# Editing a minibinder against a rotifer dynein light chain

Target, a dynein light chain from Bdelloidea: MESGIMFQDTMSKWNIVTQLSGITDTMRTNILSTLRTSIETHGSSKAMEVCKNTKTWLDETYGEYWCVIVGAAGESSSYCSYFDNMFLAVEESGLKWRITVFKQAIA

Starting binder, 64 residues: MKKLPLSAESIKSVKFLSPNAIVAITKKGKPIKIQMDFGKPSKNERVVARIENGVLIIEIEDKN

Co-folded model of the target and the binder:
Amino acid sequence: MESGIMFQDTMSKWNIVTQLSGITDTMRTNILSTLRTSIETHGSSKAMEVCKNTKTWLDETYGEYWCVIVGAAGESSSYCSYFDNMFLAVEESGLKWRITVFKQAIA
Amino acid sequence: MKKLPLSAESIKSVKFLSPNAIVAITKKGKPIKIQMDFGKPSKNERVVARIENGVLIIEIEDKN
């Protein structure tokens, strides 16, 4: 686990599981910041609110039709159909959440 | 009509909480919370979810 003696202010770190080319590093940074804020606002008992808040932000910032999924870290998942490789999957170490976002391929 | 192919393997059950929100339960009993767009079904269509071989499939079906 992360130690308080080294990186207490980063105790809950993000592990990047998959970042496809449609998600730039700047986009990833912005998405992670939004996720952190949403988690702090809604709390770990409100994962669906985190999903909704994050999807709303993504739709406004990067165009419509984002999907946001929160599940347990370490669960194997396959998700289909994303636009232009706009797919990011990360894990939040403190909560043991796997969070996946992608822009849905509509049509 | 749009088909929204979303798969999450190892799914035991699924429930719609709202038109754009799904909770799925994995075979290990863990919840998956999903927010997405399901498209706009026509008057003779509906958004449905089912599980086939542990895979969650979401699609638009004819109401009959």

In the starting model, the binder's third strand lay along the target's strand, with backbone hydrogen bonds from binder K33 to target V70 and from binder Q35 to target V68. Side chains from this strand also reached the target helix carrying M48, C51, K52 and K55. The binder's N-terminal loop rested near target S78 to S81 and F102.

All structures and binding outcomes here came from computation, and none was measured. Each variant was built on the reference, meaning the best design up to that point, and edits always name binder residues.

## 1. I34L and D37R

Binder I34 rested against target I69. D37 formed a salt bridge with target K55, touched Y65 and hydrogen-bonded to the Q104 backbone, though it also lay near the like-charged D59. Set against the reference, the variant was predicted to be a far weaker binder. No reliable pose emerged. Arginine may have repelled target K55, or leucine may have suited the strand less than β-branched isoleucine.

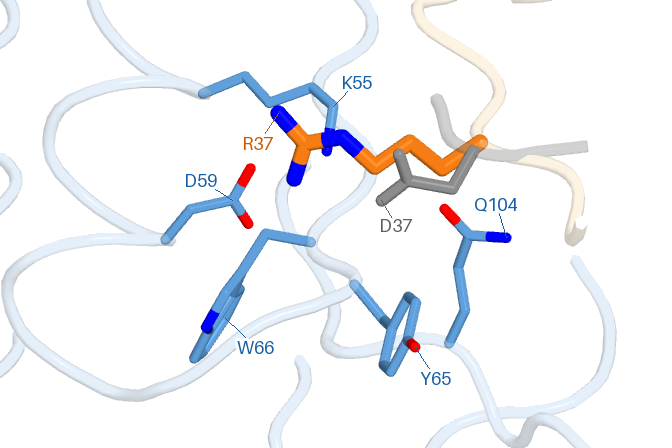
D37R overlaid on the earlier pose, with the old side chain gray, the new one orange, and target K55, D59, Y65 and Q104 blue. In every panel, a dashed line is a polar contact in that particular model; the text follows the consensus of the predictions, so the two can differ.

## 2. L6S and I32L

Binder L6 lay against target Y79 and F102, while I32 only brushed target I69, V70 and G71. Together, the edits sharply decreased predicted affinity. The model could not place the binder with confidence. Serine plausibly gave up a useful hydrophobic contact, although I32L could also have contributed.

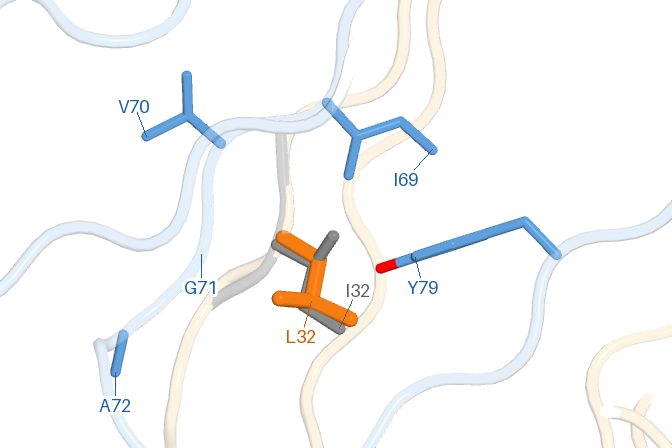
I32L overlaid on the earlier pose, beside target I69, V70 and G71.

## 3. L4F and Q35E

Binder L4 grazed target Q104 and I106. Besides pairing with the target strand, Q35 leaned on target M48, C51, K52 and K55. The prediction was a much worse binder, and its pose was uncertain. Glutamate might seem a match for two lysines, but the cost of partly burying its charge, or the bulk of F4, may have outweighed any attraction.

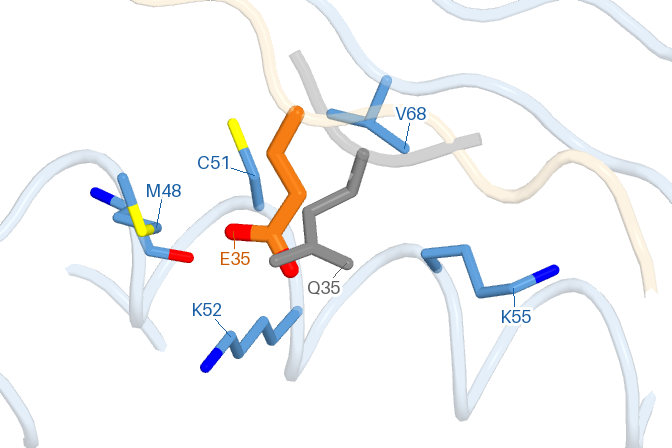
Q35E among target M48, C51, K52, K55 and V68.

## 4. K2R and S7D

Binder K2 lightly touched target I106, and S7 skimmed target S78, Y79 and C80. This variant was computed to bind more strongly than the reference. R2 now brushed target Q104 and A105, and D7 brushed target S76. Such faint contacts did not explain the gain. Both edits were carried forward into the new reference.

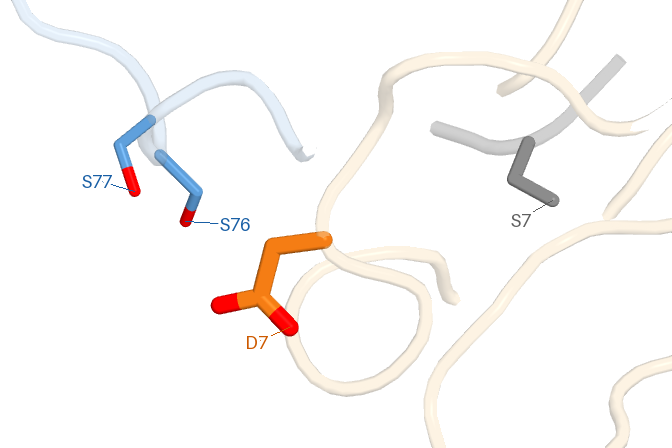
S7D near target S76 and S77, with the old binder overlaid on the new pose.

## 5. L4A and S10P

In this reference, binder L4 made glancing contact with target C67 and F83, as S10 did with target S76. The edits greatly weakened predicted binding and left no dependable pose. Alanine removed hydrophobic surface and proline restricted the backbone, so either could have unsettled the N-terminal loop.

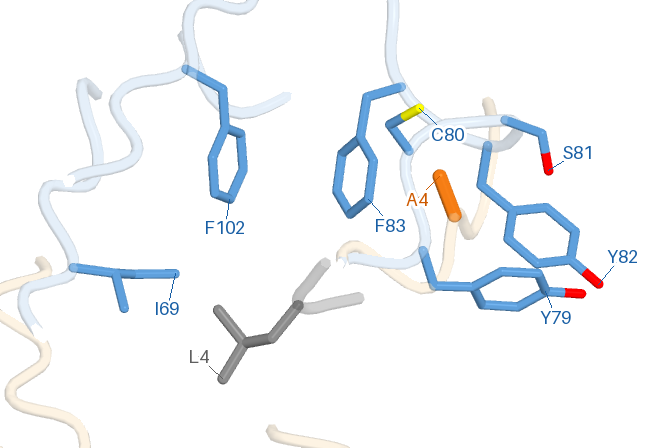
L4A overlaid on the earlier pose, near target I69, Y79, F83 and F102.

## 6. R2W and I34P

Binder R2 skimmed target Q104 and A105, and I34 sat against target I69. The variant was expected to bind far less avidly than the reference, and no convincing complex formed in the model. Proline was the likelier cause, since it lacks a backbone NH and tends to distort a strand, but W2 was not tested alone.

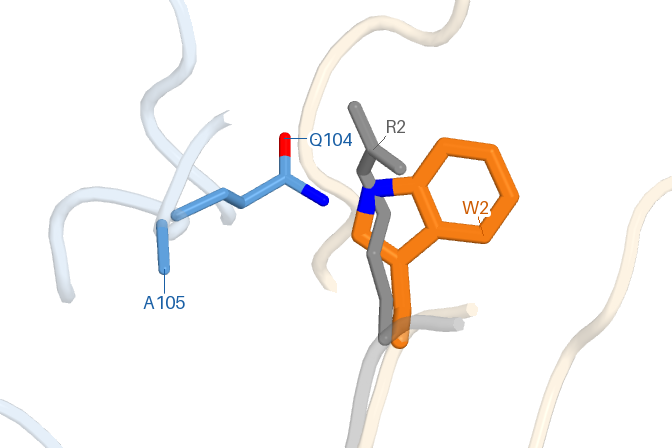
R2W overlaid on the earlier pose, beside target Q104 and A105.

## 7. L6H and P31L

Binder L6 was in light contact with target I69 and Y79, and P31 with target V70 and G71. Compared with the reference, this was a much weaker binder in the prediction, with no settled pose. As with serine earlier, a more polar residue at position 6 may have suited the hydrophobic surface poorly, though P31L confounded the comparison.

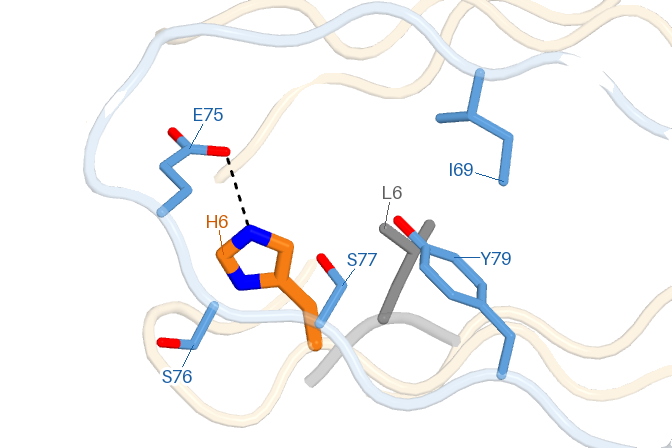
L6H near target I69, S76, S77 and Y79.

## 8. K30T and Q35F

Binder K30 lay against target E75, and Q35 against the target helix at M48, C51, K52 and K55. The pair decreased modelled affinity. T30 kept its contact and added a hydrogen bond to target E75, while F35 retained the helix contacts and the backbone bond to target V68. The contacts therefore gave no clear cause. Losing a positive charge beside the glutamate, or crowding the helix with a ring, were both possibilities.

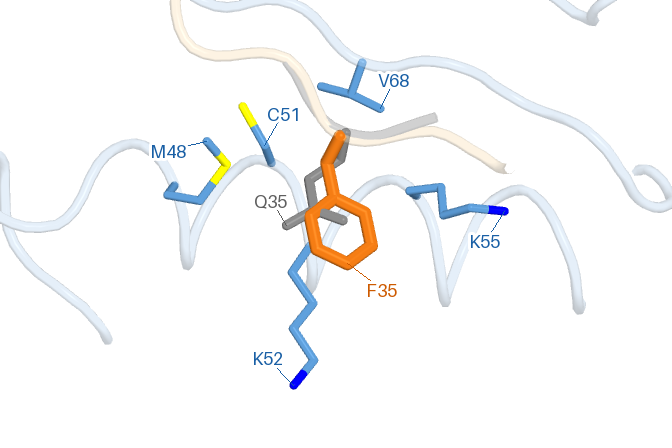
Q35F among target M48, C51, K52, K55 and V68.

## 9. D7N and S10T

Binder D7 and S10 both grazed target S76. These conservative edits gave a worse binder by prediction. N7 settled more closely against target S76, whereas T10 had no consistent target contact. A changed preference in loop shape was possible, but the contacts themselves explained little.

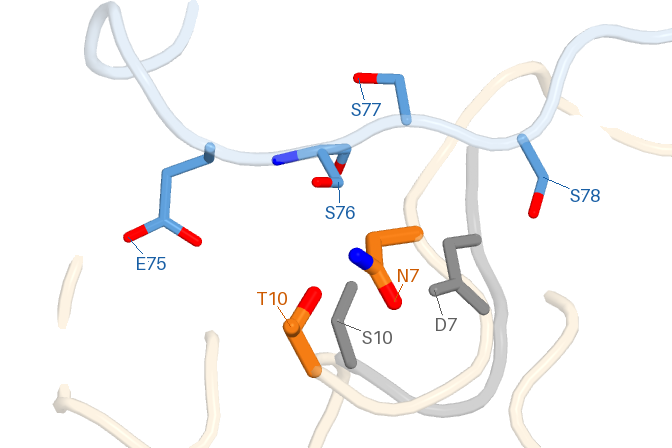
D7N and S10T near target E75, S76, S77 and S78.

## 10. K3T and D7Y

Binder K3 rested on target Y82 and F83, and D7 brushed target S76. The variant was predicted to bind about as strongly as the reference, which was retained. T3 lost steady contact, while Y7 lay against target Y79 and made a backbone hydrogen bond with it. Elsewhere, binder K28 gained contact with target E75, and binder P5 left target I69 and F87. The loop seemed to have traded one set of contacts for another.

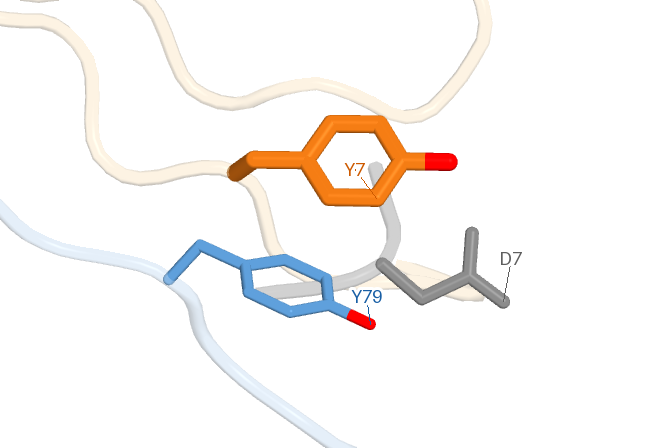
D7Y beside target Y79, with the old binder overlaid on the new pose.

## 11. P5K and K33Y

Binder P5 nestled among target I69, S78, F83, F87 and F102, with a backbone bond to Y79. K33 touched target M48 and paired with V70. The edits left predicted binding essentially unchanged and were not kept. K5 held only the contact and backbone bond with target Y79, while Y33 kept the old interactions and added target A47. A gain at the helix may have offset a loss in the loop, or neither mattered much.

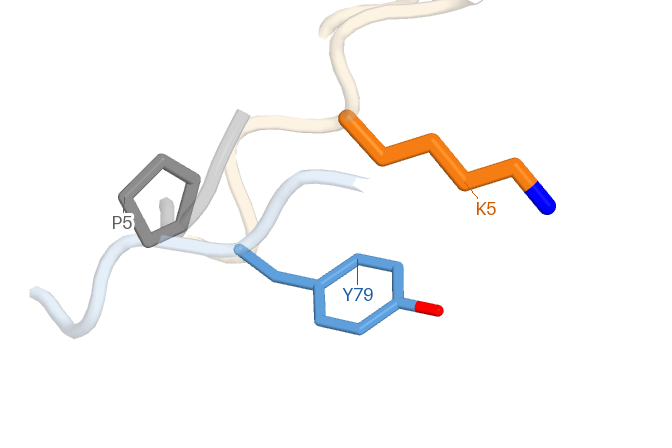
P5K beside target Y79, with the old binder overlaid on the new pose.

## 12. S10R and D37L

Binder S10 grazed target S76. D37 touched target Y65, hydrogen-bonded to the Q104 backbone and remained close to D59. The variant was predicted to bind far less avidly than the reference, and its placement was unreliable. Leucine removed the charge conflict with target D59, but its side chain cannot hydrogen-bond, which may have mattered more. R10 could also have disturbed the loop.

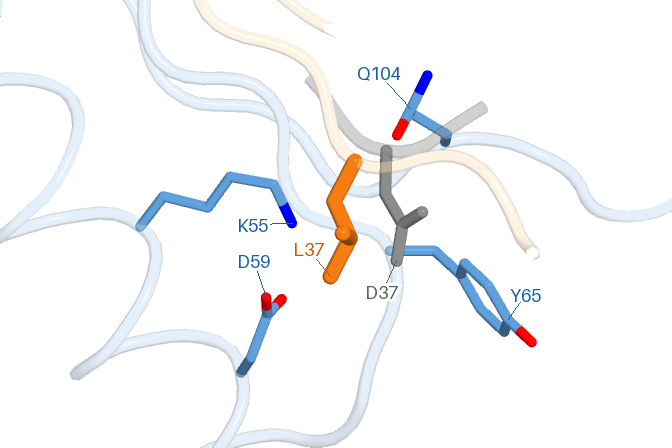
D37L overlaid on the earlier pose, among target K55, D59, Y65 and Q104.

## 13. K3E and K28Y

Binder K3 lay on target Y82 and F83, and K28 just reached target E75. Against the reference, the variant was computed to be a far weaker binder, with no trustworthy pose. The K3 contact had been lost without a net penalty in variant 10, so suspicion fell on the new negative charge, or on replacing the lysine near target E75.

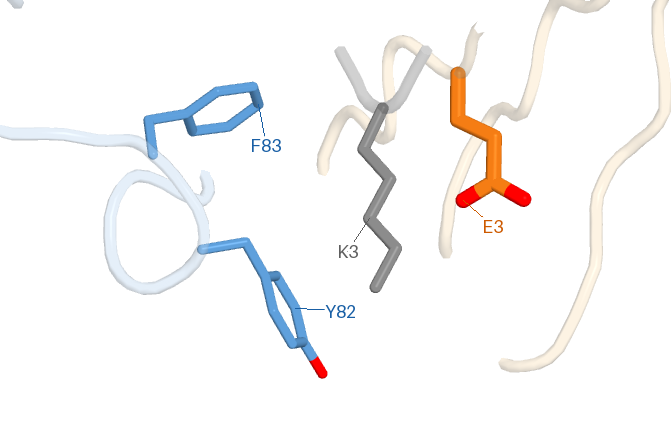
K3E overlaid on the earlier pose, beside target Y82 and F83.

## 14. I32V and D37E

Binder I32 brushed target I69, V70 and G71, while D37 sat by target Y65, Q104 and D59. Though chemically modest, the edits greatly decreased predicted affinity, and the binding mode was left unresolved. Glutamate kept the negative charge near target D59 and may have been too long for the local hydrogen bonding. Shortening I32 may also have loosened the strand's packing.

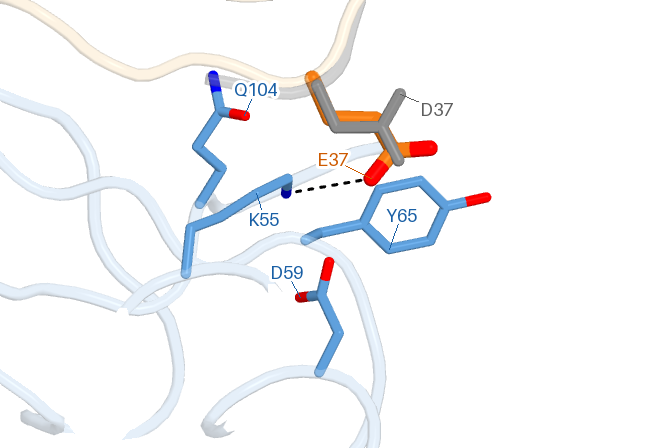
D37E among target K55, D59, Y65 and Q104.

## 15. M36G and D37N

Binder M36 rested against target C67 and Q104, and D37 touched target Y65 and bonded to the Q104 backbone, close to D59. The result was a better predicted binder. G36 only skimmed target K55, W66, C67 and Q104. N37 kept the Y65 and Q104 interactions and hydrogen-bonded to target K55.

Asparagine preserved aspartate's size and polarity without the charge conflict, a combination that arginine, leucine and glutamate all lacked. Glycine may also have let the loop adjust, so the credit could not be divided. Both edits joined the reference.

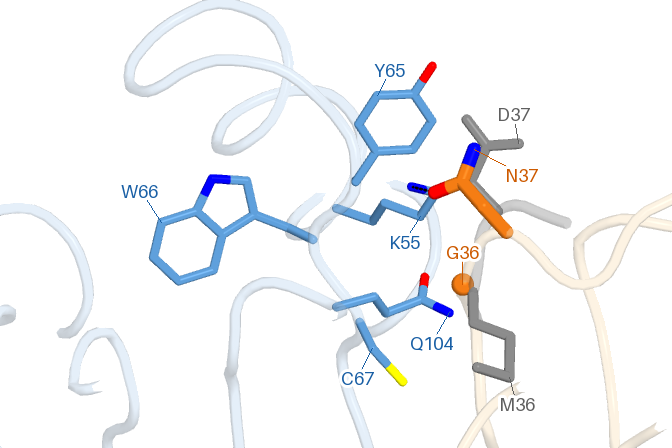
M36G and D37N among target K55, Y65, W66, C67 and Q104.

## 16. P5E and K33Y

Binder P5 sat among target I69, F83, F87 and F102, and K33 touched target M48 while pairing with V70. This variant was modelled to bind more weakly than the reference. E5 left the hydrophobic patch and only grazed target Y79, C80 and S81. Y33 again added target A47, and binder T26 gained contact with target E75. Lost packing at position 5 may have contributed, though lysine had been tolerated there on the earlier reference, where it kept a backbone bond to target Y79.

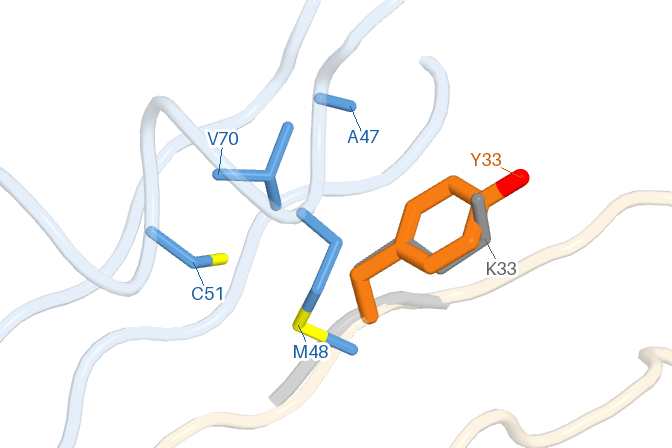
K33Y beside target A47, M48, C51 and V70.

## 17. L6F and K33Y

Binder L6 lay against target I69, and K33 met target M48 and V70 as before. The edits weakened predicted binding. F6 kept target I69 and added a backbone bond to Y79, while Y33 again reached target A47. However, binder K3 lost target Y82, and binder P5 lost target I69 while gaining S81. The larger ring may have displaced the loop, but K33Y, never part of an improvement, could have shared the blame.

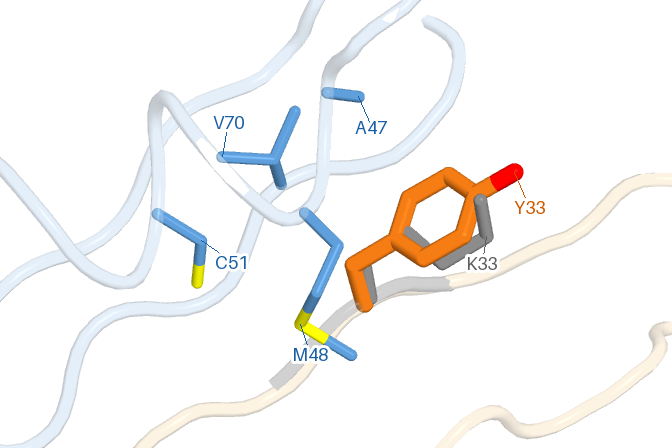
K33Y near target A47, M48, C51 and V70.

## 18. K30R and I34W

Binder K30 rested on target E75, and I34 on target I69. The variant was expected to bind much less avidly than the reference, and the model found no firm pose. Since arginine preserved the charge, the bulky tryptophan seemed the likelier problem. With the leucine and proline results, this suggested a need for isoleucine's particular shape.

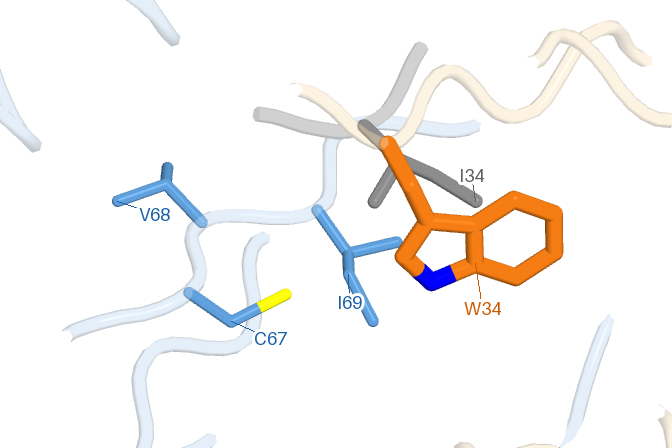
I34W overlaid on the earlier pose, beside target C67, V68 and I69.

## 19. P31K and Q35V

Binder P31 brushed target V70 and G71. Q35 lay against target M48, C51, K52 and K55 and paired with V68. Set against the reference, the variant was predicted to be a stronger binder. K31 made the same light contacts as proline. V35 gave up target M48 but kept the other helix contacts and the backbone bond.

Valine is compact, nonpolar and favors strands, so it may have fitted better than glutamine, glutamate or phenylalanine. Removing proline may have helped the strand too, although the P31L variant had fared badly. Both edits were kept.

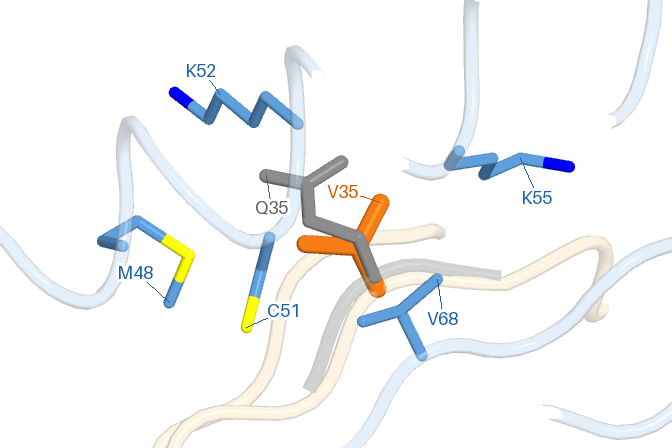
Q35V among target M48, C51, K52, K55 and V68.

## What the target wants from a binder

Variant 19 was the best design overall: MRKLPLDAESIKSVKFLSPNAIVAITKKGKKIKIVGNFGKPSKNERVVARIENGVLIIEIEDKN

It carried K2R, S7D, P31K, Q35V, M36G and D37N, and was predicted to bind far better than the start, with a confidently modelled interface.

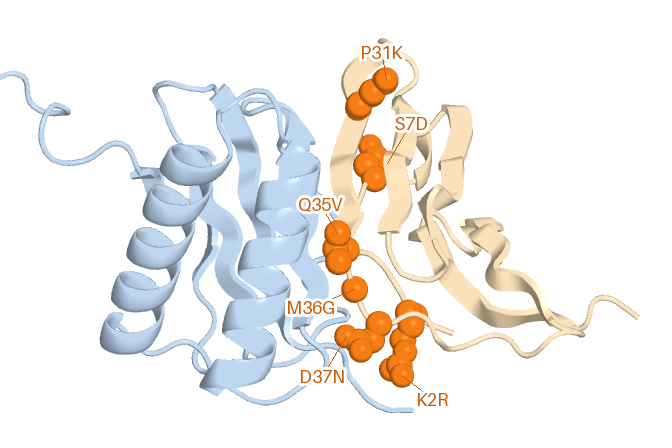
The final complex, with the target pale blue, the binder pale orange and side chains that differ from the start as orange spheres.

Because edits came in pairs, preferences at single positions remain inferences. The predictions favored a binder strand paired through positions 33 and 35 with target V70 and V68. Along it, they favored isoleucine at 32 and 34, against target G71 and I69, and a compact, β-branched valine at 35, against target C51, K52 and K55. Binder A21 and K33 covered target M48, with K33 also reaching A47, and tyrosine at 33 brought no evident benefit.

Beyond the strand, the predictions favored glycine at 36 with a short, neutral, polar residue at 37, able to touch target Y65 and hydrogen-bond to K55 and the Q104 backbone. In the N-terminal loop, binder P5 and L6 supplied moderate-sized nonpolar contact with target I69, and P5 also reached target F87 and F102.

The predictions disfavored replacing either strand isoleucine, even conservatively, and replacing L4 or S10. They also argued against polar or larger residues at 6, glutamate or phenylalanine at 35, and long charged or purely hydrophobic side chains at 37.